Minibinder design against archaeal translation initiation factor 1A

The target is translation initiation factor 1A from Archaea, a small protein that helps the ribosome begin protein synthesis. The starting binder was a helical minibinder of 91 residues.

Target sequence: MEQGPRRTENQGGPLSNVQANPDEYIRVKLPNKKKREIFGVVDQALGGGHLKIFCEDGKMRLGRIRGKLKKRMWMREGDLVIVCPWDFQDDKCDVLYRYTHIQSQNMARRNLVPKHLESLLM

Starting binder: SGEDEDEREERGVRRVLRRVERALRRRRRRLRKKDPAELYKRFKRIAKKLKRLQKKLERQSGADRPYFIRKIRRLQIKIFQLIFKLEEKAS

In silico complex, binder last:
């Protein structure tokens, strides 16, 4: 289930099922290696929907938040994100997902975050 | 007061970090074709700065801690970048 805004029951019933599925913990979005997605940690918000992101492969990239998502205002230093580097400009990437603080803590406890990024989480 | 000294040190450290970052970018391009010894020199300088900031953080209790934590994070990033470059050459 795609996790956009917070799961509140703003529909008239348990649509999309708010129950705690045992697999939902595993279903927290992970980078899809087949799509060249990797983890990153926000180093600096630059304004204008741009971020400096230290990526799992050791590269610092300029990250672009998709305009329709407009989630750049909620991203701060130390946020864990999923990014996709650009094919022909490897120093840039698209930001695809931001973990909540609780999500990133849970993922770190499960050893799902690369150790060099885990030490940078806030 | 210690806060005035911290503000001056903060400004000075920020300037040094920006200069180091620029120098690392320029040398990264050259170091792909040069001796790893330059990478070790940069590593030693950054590690020494990191140790000093960690000691300052241990003395801090209160509002100034986030500032020092942010500085430490940025130096950790630089160290990891250097480690990745060294591992790339060793592989």
């Amino acid at each position: 289930m795609e996790q956009g805004p917070r799961r509140t029951e703003n529909q008239g019933g348990p649509l999309s099922n708010v129950q705690a599925n045992p697999d939902e913990y595993i279903r927290v979005k992970l980078p899809n290696k087949k799509k060249r997605e990797i983890f990153g940690v926000v180093d600096q918000a630059l304004g204008g929907g741009h971020l400096k992101i230290f990526c799992e492969d050791g590269k610092m990239r300029l990250g672009r938040i998709r305009g329709k998502l407009k989630k750049r205002m909620w991203m701060r230093e130390g946020d864990l994100v999923i990014v996709c580097p650009w094919d022909f400009q490897d120093d840039k990437c698209d930001v695809l997902y931001r973990y909540t603080h609780i999500q990133s803590q849970n993922m770190a406890r499960r050893n799902l975050v690369p150790k060099h990024l885990e030490s940078l989480l806030m | 007061s210690g806060e005035d000294e911290d503000e001056r040190e903060e400004r000075g450290v920020r300037r040094v970090l920006r200069r180091v970052e620029r120098a690392l970018r320029r040398r990264r391009r050259r170091l792909r074709k040069k001796d790893p010894a330059e990478l070790y020199k940069r590593f030693k300088r950054i590690a020494k700065k990191l140790k000093r900031l960690q000691k300052k953080l241990e003395r801090q209790s209160g509002a100034d801690r986030p500032y020092f934590i942010r500085k430490i994070r940025r130096l950790q990033i630089k160290i990891f970048q250097l480690i990745f470059k060294l591992e790339e050459k060793a592989s």

The target site combines strand residues (V41 to D43, F54, G58, M60, G78), acidic loop residues (E56, D57, E77) and a helical stretch around K115 to L120, which leads into the terminal L121 and M122. None of these binders was made or assayed, so all structures and outcomes are computed predictions. Each variant was built on the working design, the best one so far, and compared with it. All mutations are in the binder.

1. R74Y+I77V was inferior to the starting design by the score. Both positions lie in helix 3, where R74 had formed salt bridges with target D43 and E77, and I77 had rested against target D43, F54, M60 and L120. The variant could not be placed reliably on the target. Lost charge or a smaller hydrophobic side chain could each explain this.

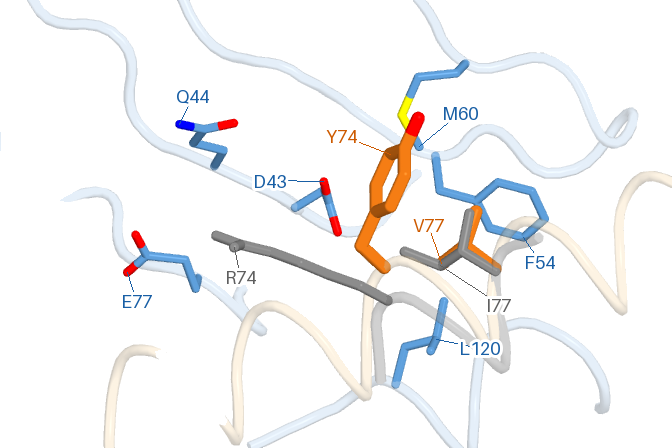
R74Y+I77V near target D43, F54, M60, E77 and L120, with old side chains in gray, new ones in orange and target residues in blue. Throughout, dashed lines are the polar contacts of just the one model drawn; some don't hold up in repeat predictions, and the text doesn't count them.

2. R74W+Q81V was predicted to bind more weakly, and its position on the target was uncertain. Tryptophan cannot replace the charge pairing of R74 with target D43 and E77, which may have been the cost. However, Q81 in helix 3 had been touching target F54, so the shorter valine may share the blame.

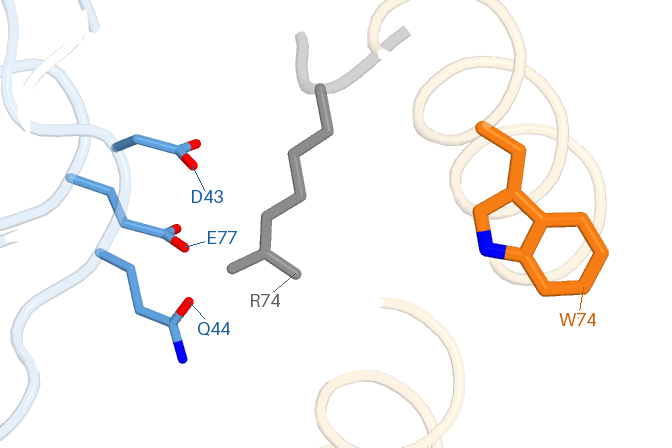
R74W beside target D43, Q44 and E77, with the variant overlaid on the earlier pose.

3. R25F+R73N also came out inferior by the score, with no dependable binding arrangement. R25 in helix 1 had made no lasting contact. R73 in helix 3 had hydrogen-bonded to the backbone of target V42 and L120 while lying against L120 and M122. Asparagine's shorter reach is the likelier cause, although it was not tried alone.

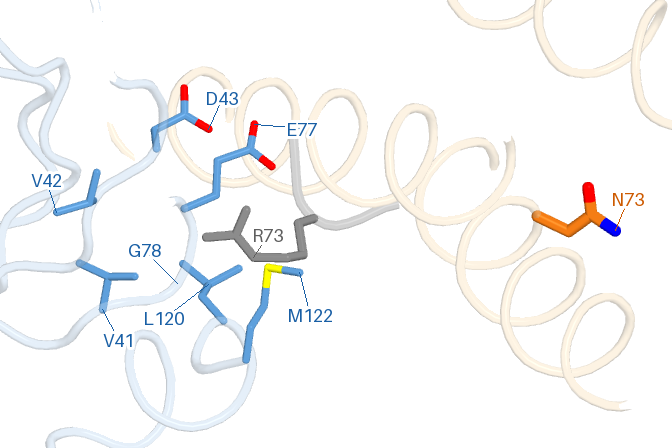
R73N among target V42, G78, L120 and M122, with the variant overlaid on the earlier pose.

4. R15Y was predicted to bind more tightly and became the working design. The arginine in helix 1 had found no stable partner, whereas tyrosine packed against target K115. An aromatic ring can lie along the hydrocarbon part of a lysine, and the mutation also removed a positive charge near a positive target residue.

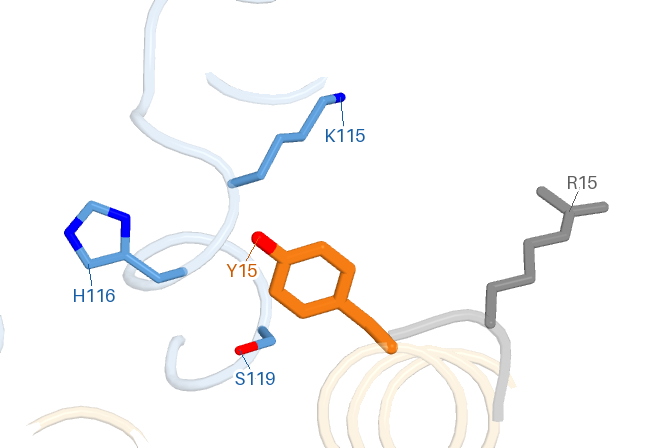
R15Y near target K115, H116 and S119, with the old binder overlaid on the new pose.

5. E9I+R70G was far superior by the score, and both mutations were carried forward. E9 in helix 1 had not engaged the target, but isoleucine settled against target M122, a natural hydrophobic partner. In helix 3, glycine gave up the salt bridge from R70 to target E77, and R73 lost its bridge to the same residue. New packing joined binder Y15 to target S119, binder R73 to target G78, and binder F80 to target L120. The added packing probably outweighed the lost charge pairs.

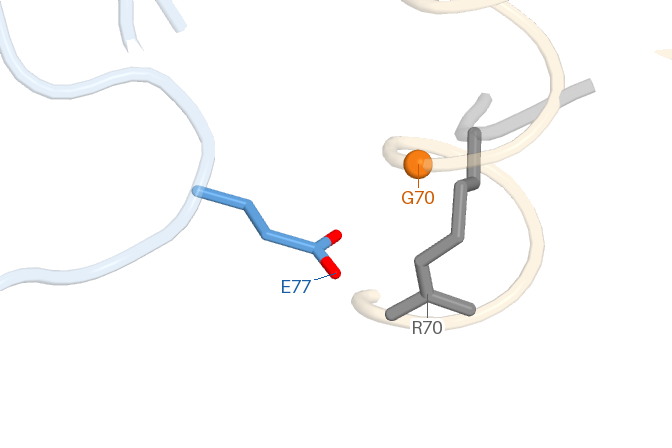
R70G beside target E77.

6. With F84L, predicted binding was weaker. The phenylalanine in helix 3 had covered target D57, G58 and H116, while leucine reached only G58. Binder Q81 also lost touch with target F54. A broad, flat ring appears to span this patch better than a compact branched side chain.

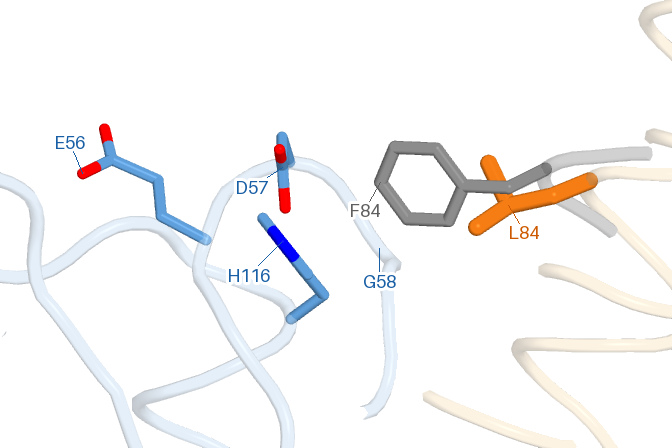
F84L near target D57, G58 and H116.

7. R73V+R74Y proved far inferior by the score. R73 had been lying against target G78, L120 and M122, and R74 had paired with target D43 and E77. Without these arginines, no reliable complex emerged. The result suggests that long, positive side chains suit this turn of helix 3, but it does not separate their contributions.

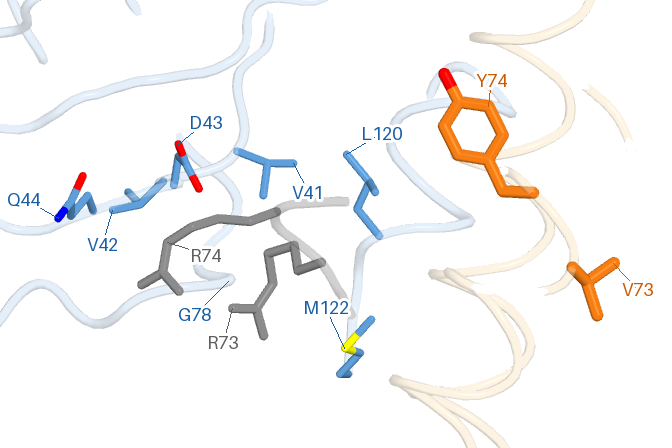
R73V+R74Y near target D43, G78, L120 and M122, with the variant overlaid on the earlier pose.

8. R8K+Y15W was predicted to bind much more weakly. Position 8 in helix 1 only grazed the target with either residue. Y15 had touched target K115, H116 and S119, and tryptophan kept all but S119. Binder I9 lost target M122, binder R73 lost target G78, and the salt bridge to target E77 passed from R74 to R73, while binder I77 gained target M60. The larger ring may have shifted the binder, though an effect of R8K cannot be excluded.

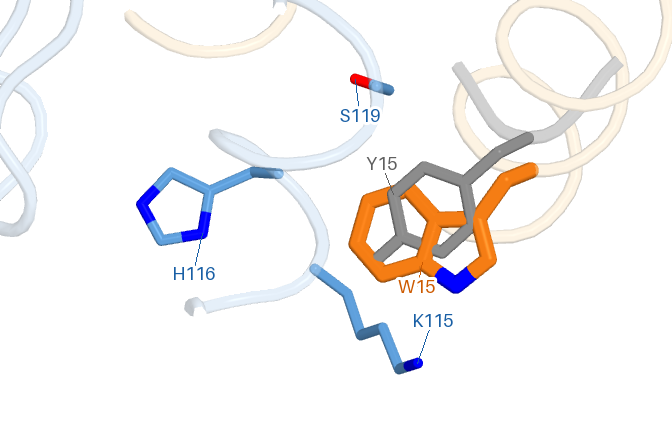
Y15W beside target K115, H116 and S119.

9. For Y15S, the score marked the variant as far inferior. Serine held none of the tyrosine's contacts with target K115, H116 and S119, and binder R74 lost its salt bridge to target D43. This single mutation showed the value of the tyrosine, whose ring presumably fills a space that serine is too small to cross.

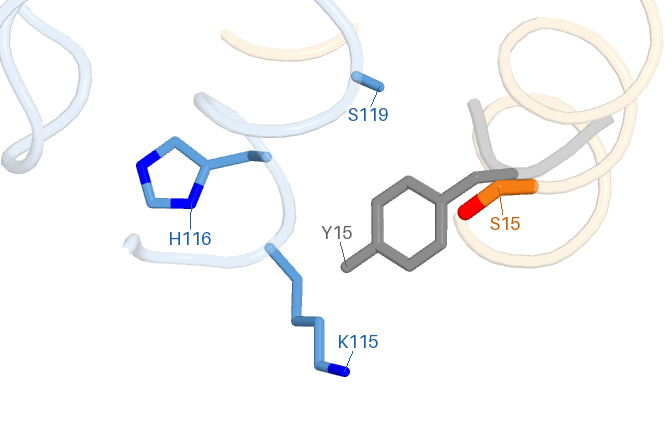
Y15S beside target K115, H116 and S119.

10. E5Q+G12N gave tighter predicted binding and became the working design. In helix 1, E5 had only brushed target M122 and G12 had only brushed target S119. Q5 now hydrogen-bonded to the backbone of M122, and N12 bonded to the backbone of target S119 and L121 while packing against S119. Amides can donate hydrogen bonds to the carbonyls exposed at a helix end, which plausibly explains the gain. Binder R11 also paired with target E118 and binder I72 reached M122, although packing of binder Y15 on target H116 and binder Q76 on target L120 was lost.

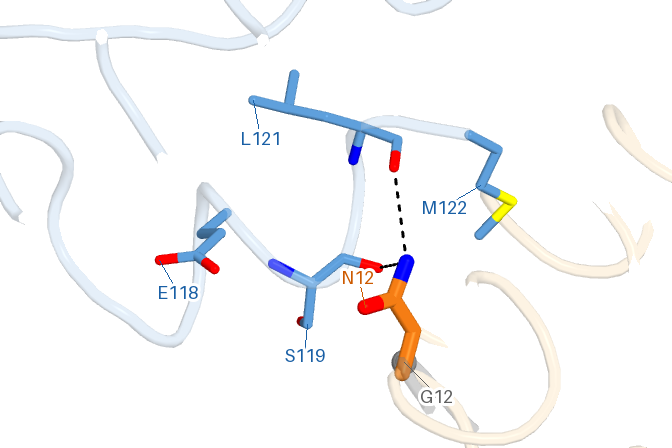
G12N near target E118, S119, L121 and M122.

11. Q76K+Q81M was inferior by the score. In helix 3, lysine kept the glutamine's hydrogen bond to the backbone of target S119 and added contact with target L120. M81 retained target F54 and also reached target M60. The losses were in helix 1, where the bonds from Q5 to target M122, R11 to target E118 and N12 to target S119 disappeared. The local gains apparently did not make up for them.

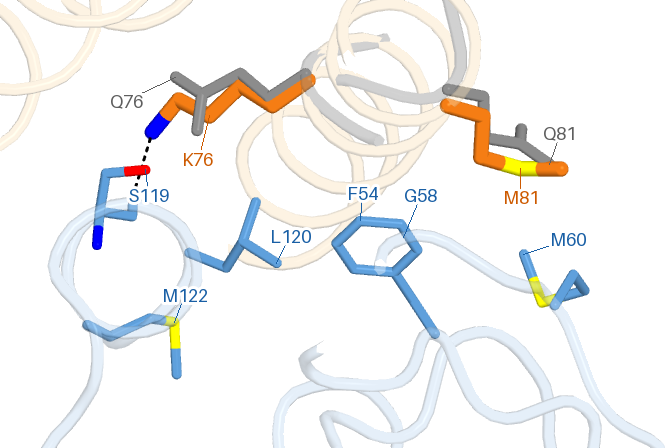
Q76K+Q81M near target F54, M60, S119 and L120.

12. L57V+F80L left predicted binding about the same, so the working design stayed. Position 57 in helix 2 had no sustained target contact before or after. In helix 3, leucine met target F54, H116 and L120 just as phenylalanine had. Binder R8 and N12 gained contact with target M122 as binder I72 lost it, and binder Y15 regained target H116.

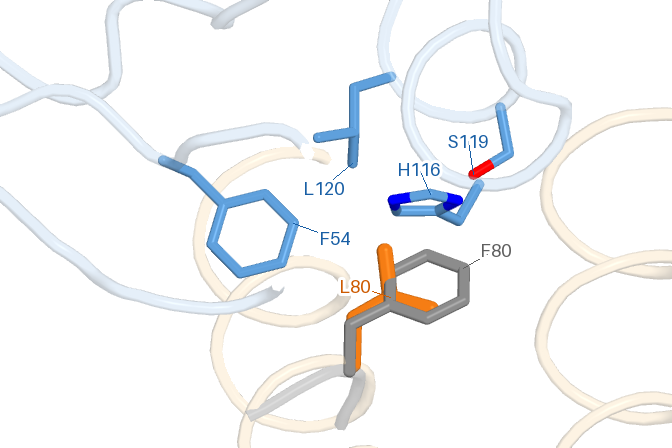
F80L among target F54, H116, S119 and L120.

13. G70R was roughly level by the score and was not kept. Glycine had been out of contact, and the restored arginine recovered its packing and salt bridge with target E77. Binder R73, meanwhile, lost its hydrogen bond to the backbone of target L120. Since arginine at 70 made little net difference here, E9I was probably the main source of the gain in variant 5.

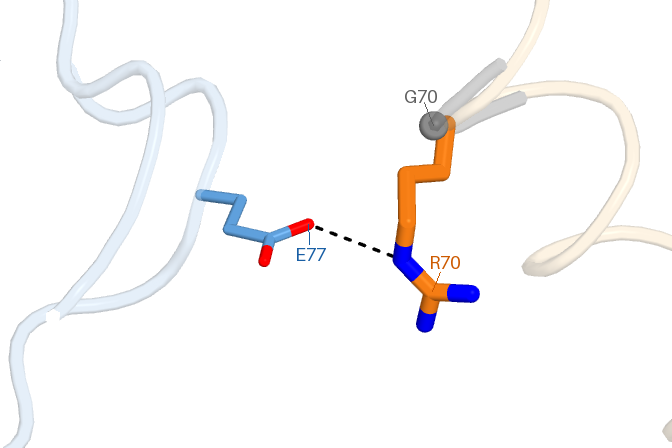
G70R beside target E77.

14. After L75V, binding was predicted to be much weaker. Neither residue at this helix 3 position made steady target contact, so direct interactions do not explain the drop. Binder Q5 and I9 lost their hold on target M122, and binder R11 lost target E118, while binder Q76 gained target L120. Valine is shorter and less favorable in helices, and it may have disturbed the internal packing that positions helix 1.

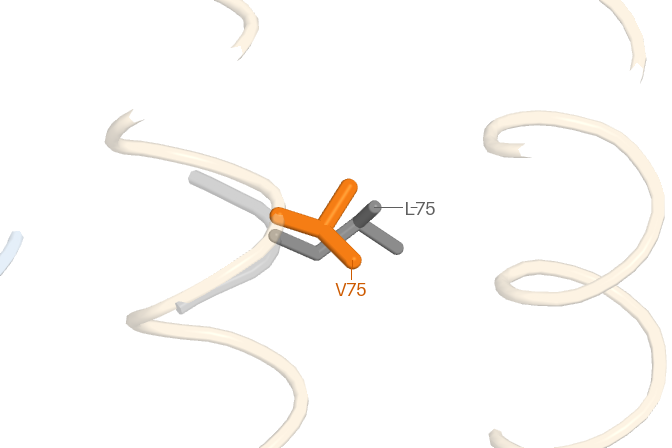
L75V, with no target residue close enough to be drawn.

15. F80L alone made no appreciable difference by the score and was not adopted. Leucine again preserved the contacts with target F54, H116 and L120. Binder Y15 picked up target H116, and the salt bridge from binder R11 to target E118 lapsed. Unlike position 84, position 80 seems to accept a large hydrophobic residue with or without a ring.

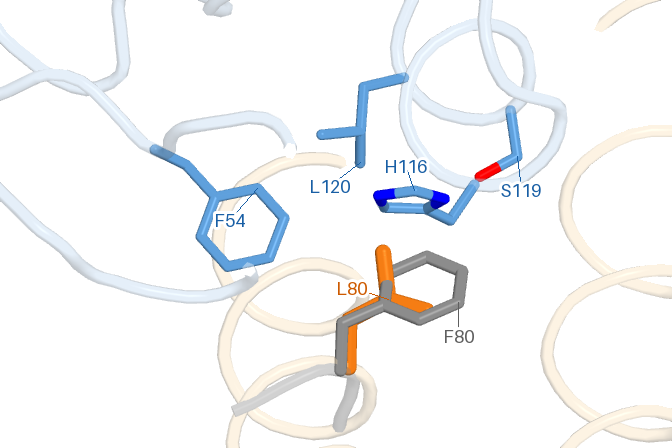
F80L with target F54, H116, S119 and L120.

16. R19W+Q81M was expected to bind about as tightly as the working design, which was retained. R19 in helix 1 had scarcely reached target H116, whereas tryptophan lay against both K115 and H116. M81 again added target M60 to its contact with F54. Binder R11 lost target E118 and binder F80 lost target L120, perhaps cancelling those gains.

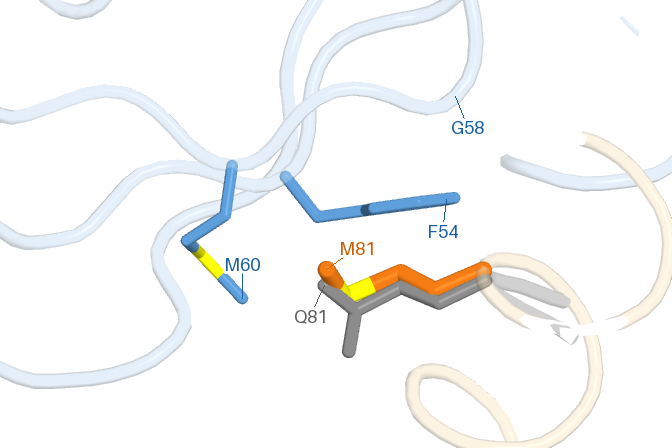
Q81M near target F54, G58 and M60.

The best design overall was variant 10, which carried E5Q+E9I+G12N+R15Y+R70G. It was far superior to the start by the score, and its interface was predicted with confidence.

Final binder: SGEDQDERIERNVRYVLRRVERALRRRRRRLRKKDPAELYKRFKRIAKKLKRLQKKLERQSGADRPYFIGKIRRLQIKIFQLIFKLEEKAS

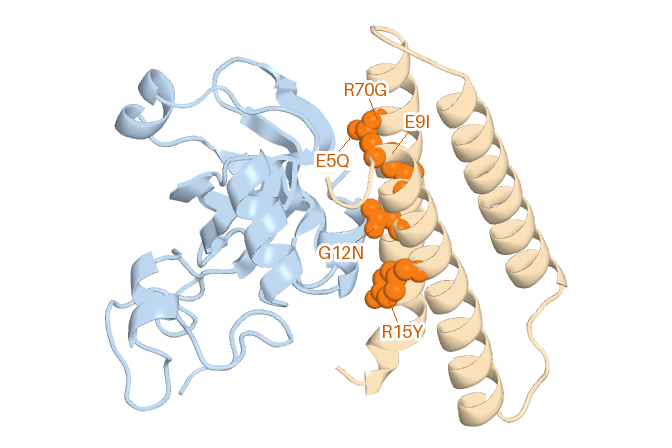
The final complex, with the target in pale blue, the binder in pale orange and side chains that differ from the start as orange spheres.

The predictions favor a binder that holds the target's C-terminal stretch with both helix 1 and helix 3. On helix 1, they favor tyrosine at 15 against target K115 and S119, and a hydrophobic residue at 9 against target M122, which binder I69 and I72 also touch. Amides at 5 and 12, introduced together, suit the backbone of target S119, L121 and M122.

On helix 3, the favored arrangement has arginine at 73 along target G78, L120 and M122, and arginine at 74 by the acidic patch around target E77, although neither was changed alone. Binder Q76 bonds to the backbone of target S119, and I77, F80 and Q81 gather around target F54. Position 80 accepts phenylalanine or leucine, while 84 does better with phenylalanine over target D57, G58 and H116. Position 70 tolerates glycine or arginine.

The predictions argue against serine at 15, leucine at 84 and valine at 75, even though that last position lies off the interface. More tentatively, they discourage tryptophan at 15, lysine at 76 and uncharged replacements at 73 or 74. Added contacts that came at the expense of existing ones in helix 1 brought no predicted benefit in variants 11 and 16.